A phenylalanine on a helix, one turn from a methionine, is the landmark of this site on DNA polymerase III from Bifidobacterium. The target sequence may be just one domain of the enzyme, and the binder is a 63-residue minibinder. All structures and binding effects here are computed rather than measured, so experiments might tell a different story.

Target: MDNPLLLWADVETTSLDPAEGDLLEIGLRYTDMGLKRLDDGLSTPIRWTGTPGPFTRAMHTPNGLLAACRDAPPLAQVIVWARRYVERGLEGHTVMLAGSSVSFDRTWIDTHMPSVLDGVHHRILDVSSLLVAVQAWAPDLADRLPRHGTDHRVDTCLDGSMATCRAIMEDMACTHF

Starting binder: MLTEEDLKKLGIDPFSVIKSVYKQMGNVKATPDEVLELIIKAVEKGITRELYIINAVIDELSK

A model of the two together, with the target as the first chain:
């Protein structure tokens, strides 16, 4: 892969079913393969004024996301910003999605923001897959992984995914295979 | 029986677990409240790490 970058992605939604609902928030962050951030990223709620179901209300009322969505930029504007952000990393790099169960986020972005991820590589770095391996092969590491709390906002969720990935990466580097 | 508040006192975020179960399984037929009951059962058996709670819930839903 030529000059690889990771595009960390997280979305918040009105539904747990990717075939239903709307996007409420998107977070995108470029890092190198050492997890060093390259910029401030994109982090924004998305305008939404519908009626949340009970689960969405319980999750996204206390964290302020539903309130933030009322005054947020409309989806069409966020698509423009997200496409521009993704394009910055595509020139001269192989860009791979990263995150926790990030295929979920890819499906939501492809469904609701068509073309935003055009040119992003098909391979991913899925922290949930890393956790499967750590759980099986290094259970002492699994017990020591950070317990990052979340308010279910994209910034906190990405912080947690990256912290978990960093702990795994640093443990692997110290082992000296 | 433990409550949702008891889980929070133990440092367990049930919404994070529910979201992770749905993200990993895709076509989950159980409701969020039914998944919460399975979370509570796993914690009552002494499973307290989010990673292992998720696995226990997915295993139960796969039966």
């Amino acid at each position: 892969m030529d000059n690889p970058l990771l595009l960390w992605a997280d979305v918040e939604t009105t539904s747990l079913d990717p075939a239903e609902g709307d996007l409420l928030e998107i977070g995108l962050r470029y890092t190198d393969m050492g997890l060093k951030r390259l910029d401030d990223g994109l982090s924004t709620p998305i305008r939404w004024t519908g009626t949340p179901g009970p689960f969405t209300r319980a999750m996204h009322t206390p964290n302020g996301l539903l309130a933030a969505c009322r005054d947020a930029p409309p989806l069409a504007q966020v698509i423009v910003w997200a496409r521009r952000y993704v394009e910055r990393g595509l020139e001269g790099h192989t860009v791979m999605l990263a995150g926790s169960s990030v295929s979920f986020d890819r499906t939501w972005i492809d469904t609701h923001m068509p073309s935003v991820l055009d040119g992003v590589h098909h391979r991913i770095l899925d922290v949930s897959s890393l956790l499967v391996a750590v759980q099986a092969w290094a259970p002492d590491l699994a017990d020591r992984l950070p317990r990052h709390g979340t308010d279910h906002r994209v910034d906190t969720c990405l912080d947690g995914s990256m912290a978990t990935c960093r702990a795994i990466m640093e443990d692997m580097a110290c082992t000296h295979f | 029986m433990l409550t949702e508040e008891d889980l929070k006192k133990l440092g367990i975020d049930p919404f994070s677990v529910i979201k992770s179960v749905y993200k990993q399984m895709g076509n989950v037929k159980a409701t969020p409240d039914e998944v919460l009951e399975l979370i509570i059962k796993a914690v009552e058996k002494g499973i307290t790490r989010e990673l292992y709670i998720i696995n226990a819930v997915i295993d139960e839903l796969s039966k």

Each variant is made from the best design so far, called the reference, and compared with it. Residues belong to the binder unless marked as the target's.

Q: What happens when helix 4 takes Glu50 to Asp, Leu51 to Phe, Tyr52 to Gln and Asn55 to Gln?

A: The starting binder has no reliable placement on the target, so the old contacts are unknown. The variant is predicted to bind better and becomes the reference. Phe51 rests against target Leu131, Gln135 and Ala142. Gln52 hydrogen-bonds to target Gln135, which Gln55 grazes, while Asp50 makes no lasting contact. An aromatic ring on a largely nonpolar patch, beside paired amides, plausibly anchors the helix, though no single swap can be credited.

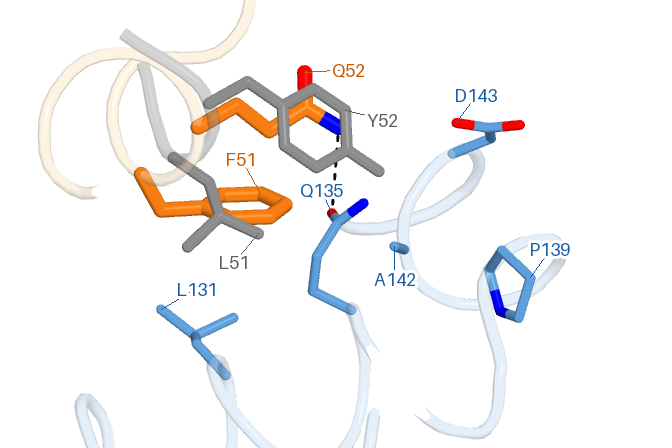
Leu51 to Phe and Tyr52 to Gln, old side chains in gray and new in orange, with target residues including Leu131, Gln135 and Ala142 in blue. These views use one predicted model apiece and draw its polar contacts as dashes; the description keeps to bonds found in a majority of the models.

Q: How do Leu10 to Arg in helix 1 and Ile54 to Thr in helix 4 fare?

A: Neither old residue consistently touches the target. Predicted affinity is much higher, and both swaps are carried forward. The new residues also stay off the target, although Gln55 now settles against target Gln135. The contacts do not explain so large a gain.

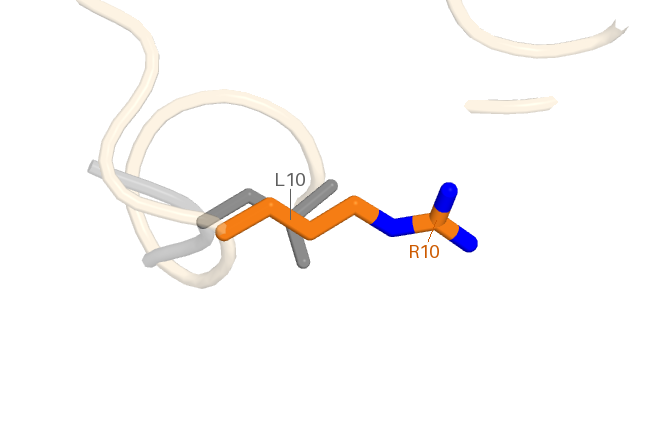
Leu10 to Arg, with no target residue near enough to draw.

Q: What about Arg49 to His with Gln52 to Glu?

A: Arg49, in a loop, hydrogen-bonds to the target backbone at Ala142, Asp143, Leu145 and Pro146, and lies against target Arg147 despite their like charges. Gln52 bonds to target Gln135. The variant comes out far behind in the prediction and is dropped. It has no dependable placement. Histidine probably cannot match arginine's reach toward backbone carbonyls, and glutamate lacks glutamine's hydrogen-bond donor.

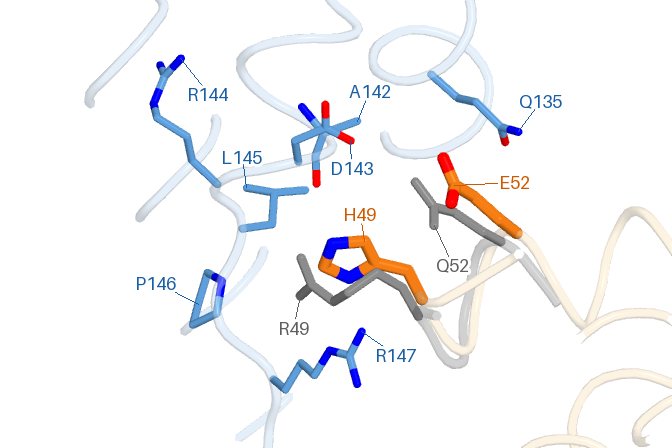
Arg49 to His and Gln52 to Glu, with target Gln135 and Ala142 through Arg147.

Q: What follows from Ile18 to Val and Gln24 to Met in helix 2?

A: Ile18 touches target Phe55, and Gln24 touches target Ser128. The variant is predicted to bind worse, so the reference stands. Both contacts survive, but Lys23 loses its bonds to target Ser100 and Asp105, and Phe51 leaves target Leu145. Either swap may shift how the binder sits.

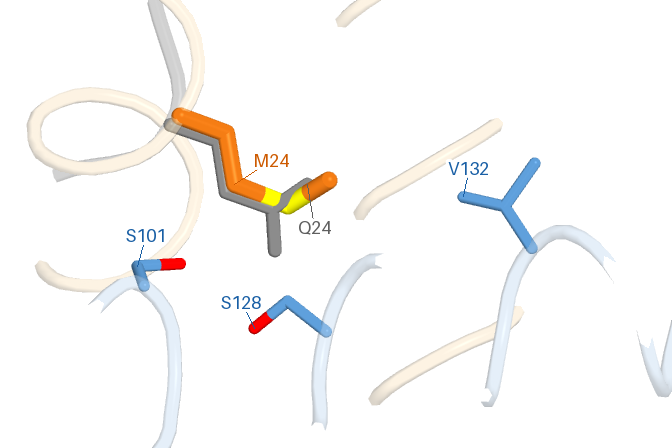
Gln24 to Met, with target Ser101, Ser128 and Val132.

Q: How does a variant with Phe15 to Met, Lys23 to Gln, Phe51 to Trp and Gln52 to Leu compare?

A: In helix 2, Phe15 nestles among target Phe55, Ala58, Met59 and His152. Lys23 forms salt bridges with target Asp10 and Asp105, bonds to the backbone of target Ser100, and leans on target Ser101 and Phe104. Phe51 covers target Leu131, Ala142 and Leu145, while Gln52 holds target Gln135. The combination is predicted to be severely damaging and is discarded. No clear binding mode emerges. Lost charge, altered packing and a missing hydrogen bond could all contribute.

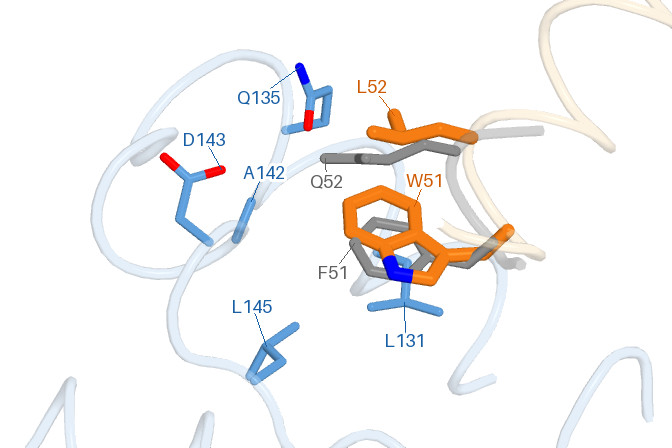
Phe51 to Trp and Gln52 to Leu, with target Leu131, Gln135, Ala142 and Leu145.

Q: What do Ser16 to Ala and Lys23 to Arg do?

A: Ser16, in helix 2, only brushes target Thr150 and His152, while Lys23 pairs with the target aspartates. The swaps are predicted to be tolerated, with about the same affinity, and the reference stays. Ala16 skims target His152. Arg23 retains the salt bridges and the backbone bond, suggesting that either long, positive side chain can serve.

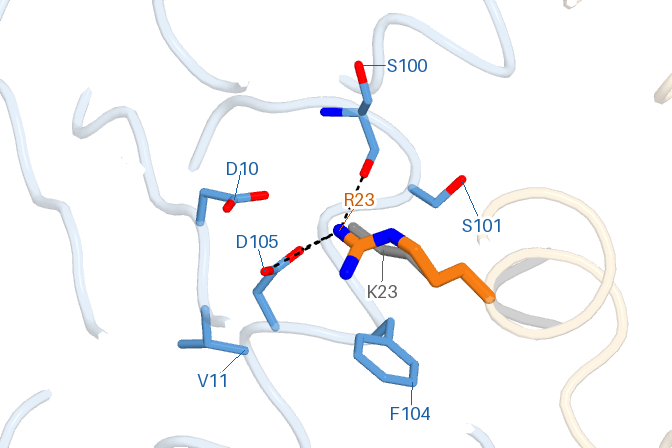
Lys23 to Arg, with target Asp10, Ser100, Phe104 and Asp105.

Q: And Lys19 to Arg with Lys23 to Ala?

A: Lys19, a helical turn from Lys23 and its aspartate partners, forms a salt bridge with target Glu12 and touches target Met59. Predicted affinity is far lower, and neither swap is kept. Arg19 preserves its bridge and reaches target Val11, Leu16 and Phe104, but Ala23 retains only target Phe104. Ile18 and Pro32 both lose target Phe55. Shortening residue 23 and removing its charge is a likely cause, though Arg19 may also displace the helix.

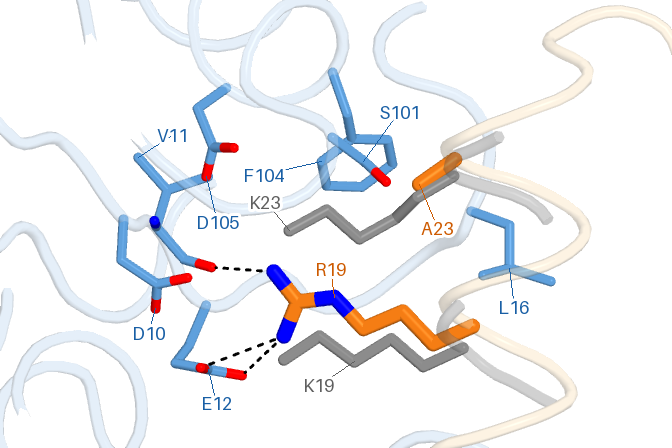
Lys19 to Arg and Lys23 to Ala, with target Asp10, Glu12, Leu16, Phe104 and Asp105.

Q: What is the effect of Arg49 to Asp and Gln52 to Lys?

A: The old residues hydrogen-bond to the target backbone and target Gln135, respectively. This variant is predicted to bind much worse and is set aside. Its position on the target is uncertain. Aspartate cannot donate hydrogen bonds to carbonyls, which may matter more than any attraction to target Arg147, but Lys52 could share the blame.

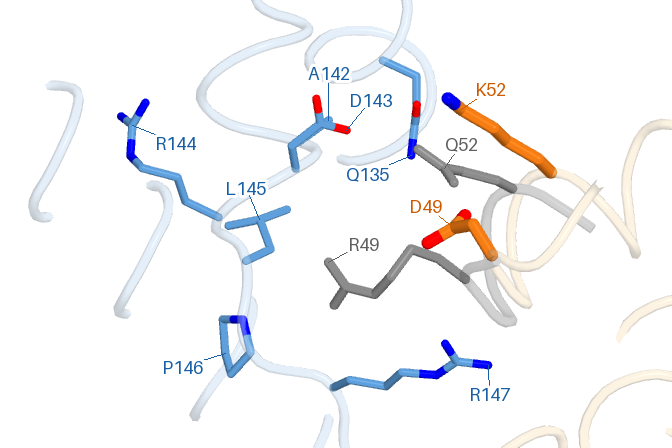
Arg49 to Asp and Gln52 to Lys, with target Gln135 and Ala142 through Arg147.

Q: Where do Gln24 to Arg and Val28 to Ile lead?

A: Gln24 sits against target Ser128, while Val28, in a loop, has no regular partner on the target. The variant comes out behind in the prediction and is not retained. Ile28 stays clear, and Arg24 merely grazes target Ser101, Ser128 and Val132. Lys23 loses its bonds to target Ser100 and Asp105, and Gln55 slips from target Gln135. Arginine may be too bulky here.

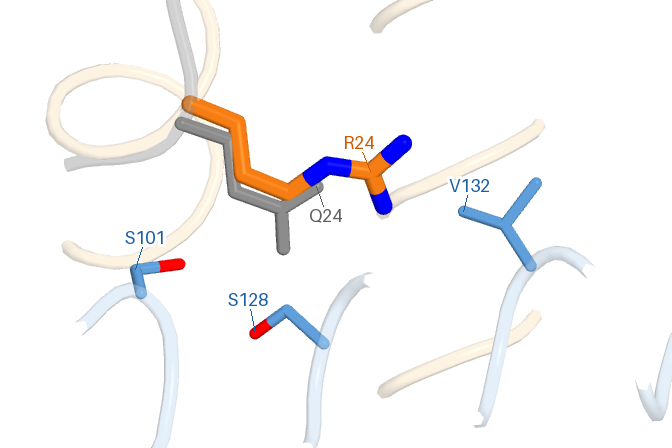
Gln24 to Arg, with target Ser101, Ser128 and Val132.

Q: How about Gln24 to Leu with Phe51 to Trp?

A: Gln24 meets target Ser128, and Phe51 occupies the patch around target Leu131. The pair is predicted to be highly damaging, leaving the reference in place. Like the earlier variant containing Trp51, this one cannot be placed reliably. The larger ring may overfill the patch, although it is never tested alone.

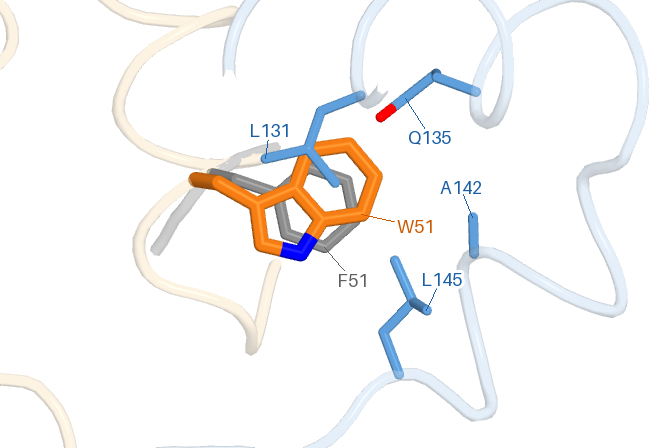
Phe51 to Trp, with target Leu131, Gln135, Ala142 and Leu145.

Q: What comes of Ser16 to Thr and Lys23 to His?

A: Ser16 lightly touches target Thr150 and His152, and Lys23 reaches target Asp10 and Asp105. Predicted affinity is lower, so the swaps are dropped. Thr16 behaves much like serine, whereas His23 keeps only target Phe104. Being shorter and mostly neutral, histidine probably suits these acidic surroundings less well.

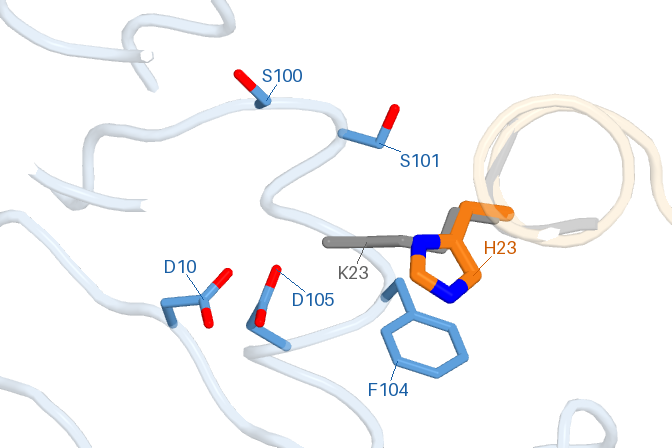
Lys23 to His, with target Asp10, Ser100, Phe104 and Asp105.

Q: What if Ile18 to Thr, Lys23 to Met, Phe51 to Tyr and Gln52 to Arg come together?

A: In that order, the old residues meet the target's Phe55, aspartates, Leu131 patch and Gln135. The variant falls far behind in the prediction and goes no further. No trustworthy complex results. Putting hydroxyls on nonpolar surfaces while removing the charge at 23 seems a poor match, but the effects cannot be separated.

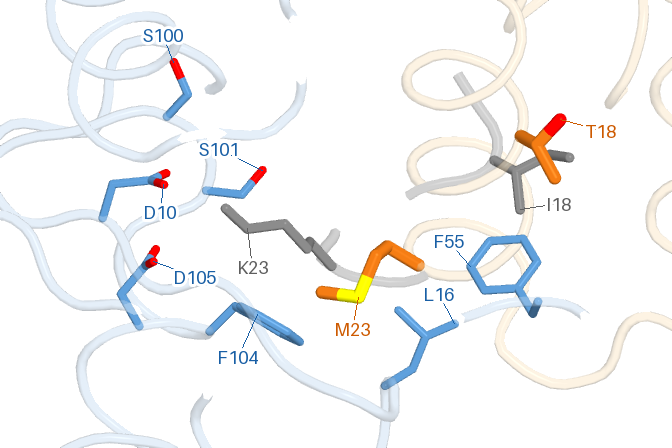
Lys23 to Met and Ile18 to Thr, with target Asp10, Phe55, Phe104 and Asp105.

Q: How do Lys23 to Trp and Gln24 to Ser compare with the reference?

A: These neighbours contact the target aspartates and target Ser128, respectively. Binding is predicted to be much worse, and the reference holds. The binder finds no well-defined position, perhaps because a broad, neutral ring cannot fit where the slender lysine does. Ser24 may contribute too.

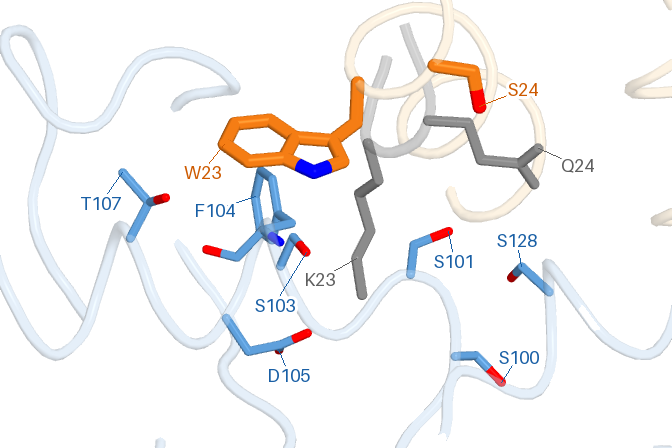
Lys23 to Trp and Gln24 to Ser, with target Ser101, Phe104, Asp105 and Ser128.

Q: What changes with Phe15 to Trp and Arg49 to Gln?

A: Phe15 sits in the patch around target Phe55, and Arg49 grips the target backbone. The variant is predicted to bind worse and is left aside. Trp15 keeps the patch but loses target His152, and Gln49 bonds only to target Ala142 and Leu145. Ile18 and Pro32 come away from target Phe55. The larger ring may crowd out its neighbours, while glutamine seems only a partial substitute for arginine.

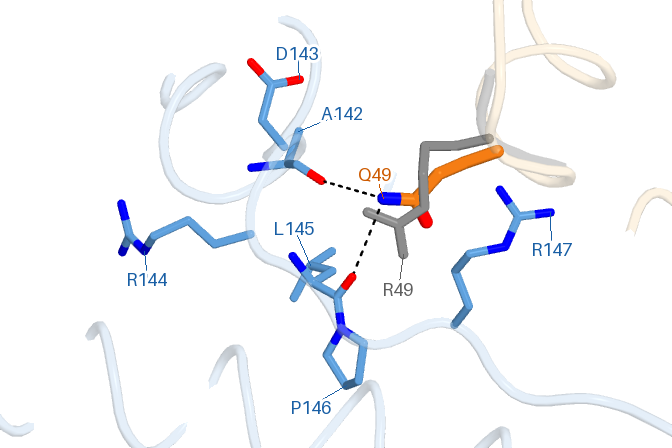
Arg49 to Gln, with target Ala142 through Arg147.

Q: What results from Phe15 to Met with Gln24 to Leu?

A: Phe15 touches target Phe55, Ala58, Met59 and His152, and Gln24 touches target Ser128. Predicted affinity is much lower, and the reference is unchanged. Met15 loses target His152, and Leu24 moves to target Ser101. Lys23 gives up its bonds to target Ser100 and Asp105, and Gln55 leaves target Gln135. Losing either the flat ring or the polar amide may unsettle helix 2.

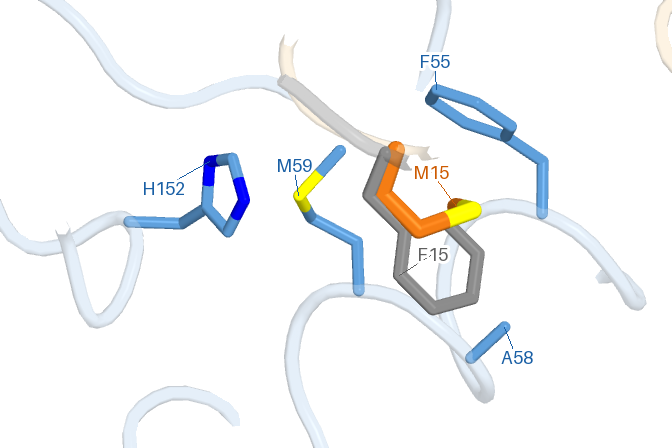
Phe15 to Met, with target Phe55, Ala58, Met59 and His152.

Q: How do Pro14 to Lys in helix 2 and Val43 to Ala in helix 3 fare?

A: Neither old residue has a persistent target contact. The variant comes out ahead in the prediction and becomes the reference. The new residues also stay off the target. Lys19 gains contact with target Phe55, yet Lys23 loses its bonds to target Ser100 and Asp105, so that loss alone is unlikely to explain the earlier setbacks. The gain may come from within the binder's helices, since the contacts do not clearly account for it.

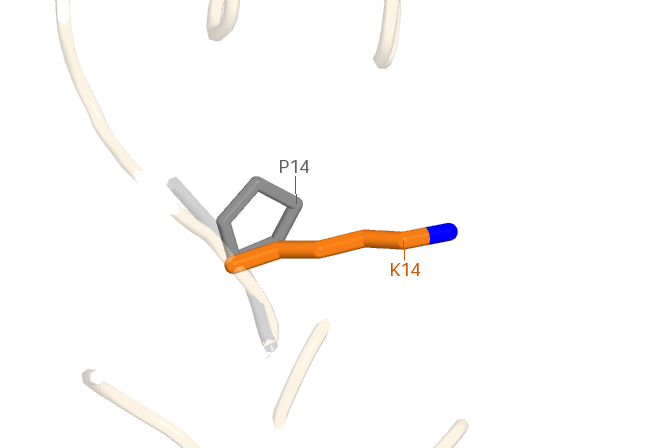
Pro14 to Lys, with no target residue close enough to show.

The best design overall combines the initial helix 4 swaps with Leu10 to Arg, Ile54 to Thr, Pro14 to Lys and Val43 to Ala. It is predicted to bind far better than the start, with a confidently modelled interface.

Final binder: MLTEEDLKKRGIDKFSVIKSVYKQMGNVKATPDEVLELIIKAAEKGITRDFQITQAVIDELSK

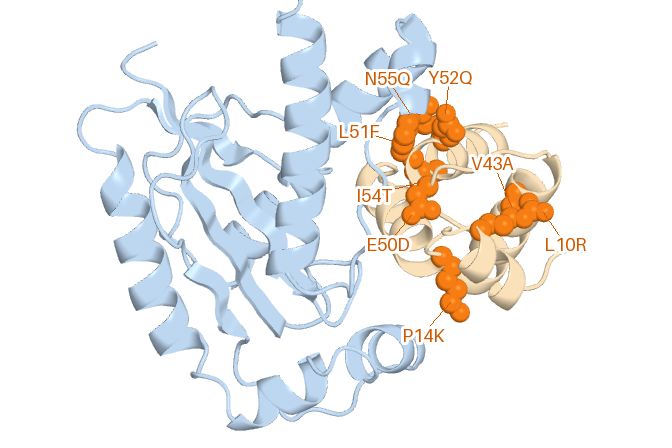
The whole final complex, with the target pale blue, the binder pale orange and side chains that differ from the start as orange spheres.

For this target, the predictions favor nonpolar side chains on two patches: Phe15, Ile18 and Pro32 around target Phe55, and Phe51 against target Leu131, Ala142 and Leu145. Tyr22 adds contact with target Leu16. They also favor long, positive side chains: Lys19 facing target Glu12, Arg49 donating hydrogen bonds to the target backbone, and lysine or arginine at 23, although the final Lys23 simply rests on target Ser101 and Phe104. Polar groups complete the interface, with Gln52 and Gln55 at target Gln135, Asp13 at target His152 and Thr48 at target Arg147.

The predictions disfavor variants that replace Phe15, Phe51, Gln24 or Gln52, shrink Ile18, or remove the positive charge at 23 or 49, though all this evidence comes from combined swaps. Once the interface is in place, the predicted gains come from positions that make no steady contact with the target.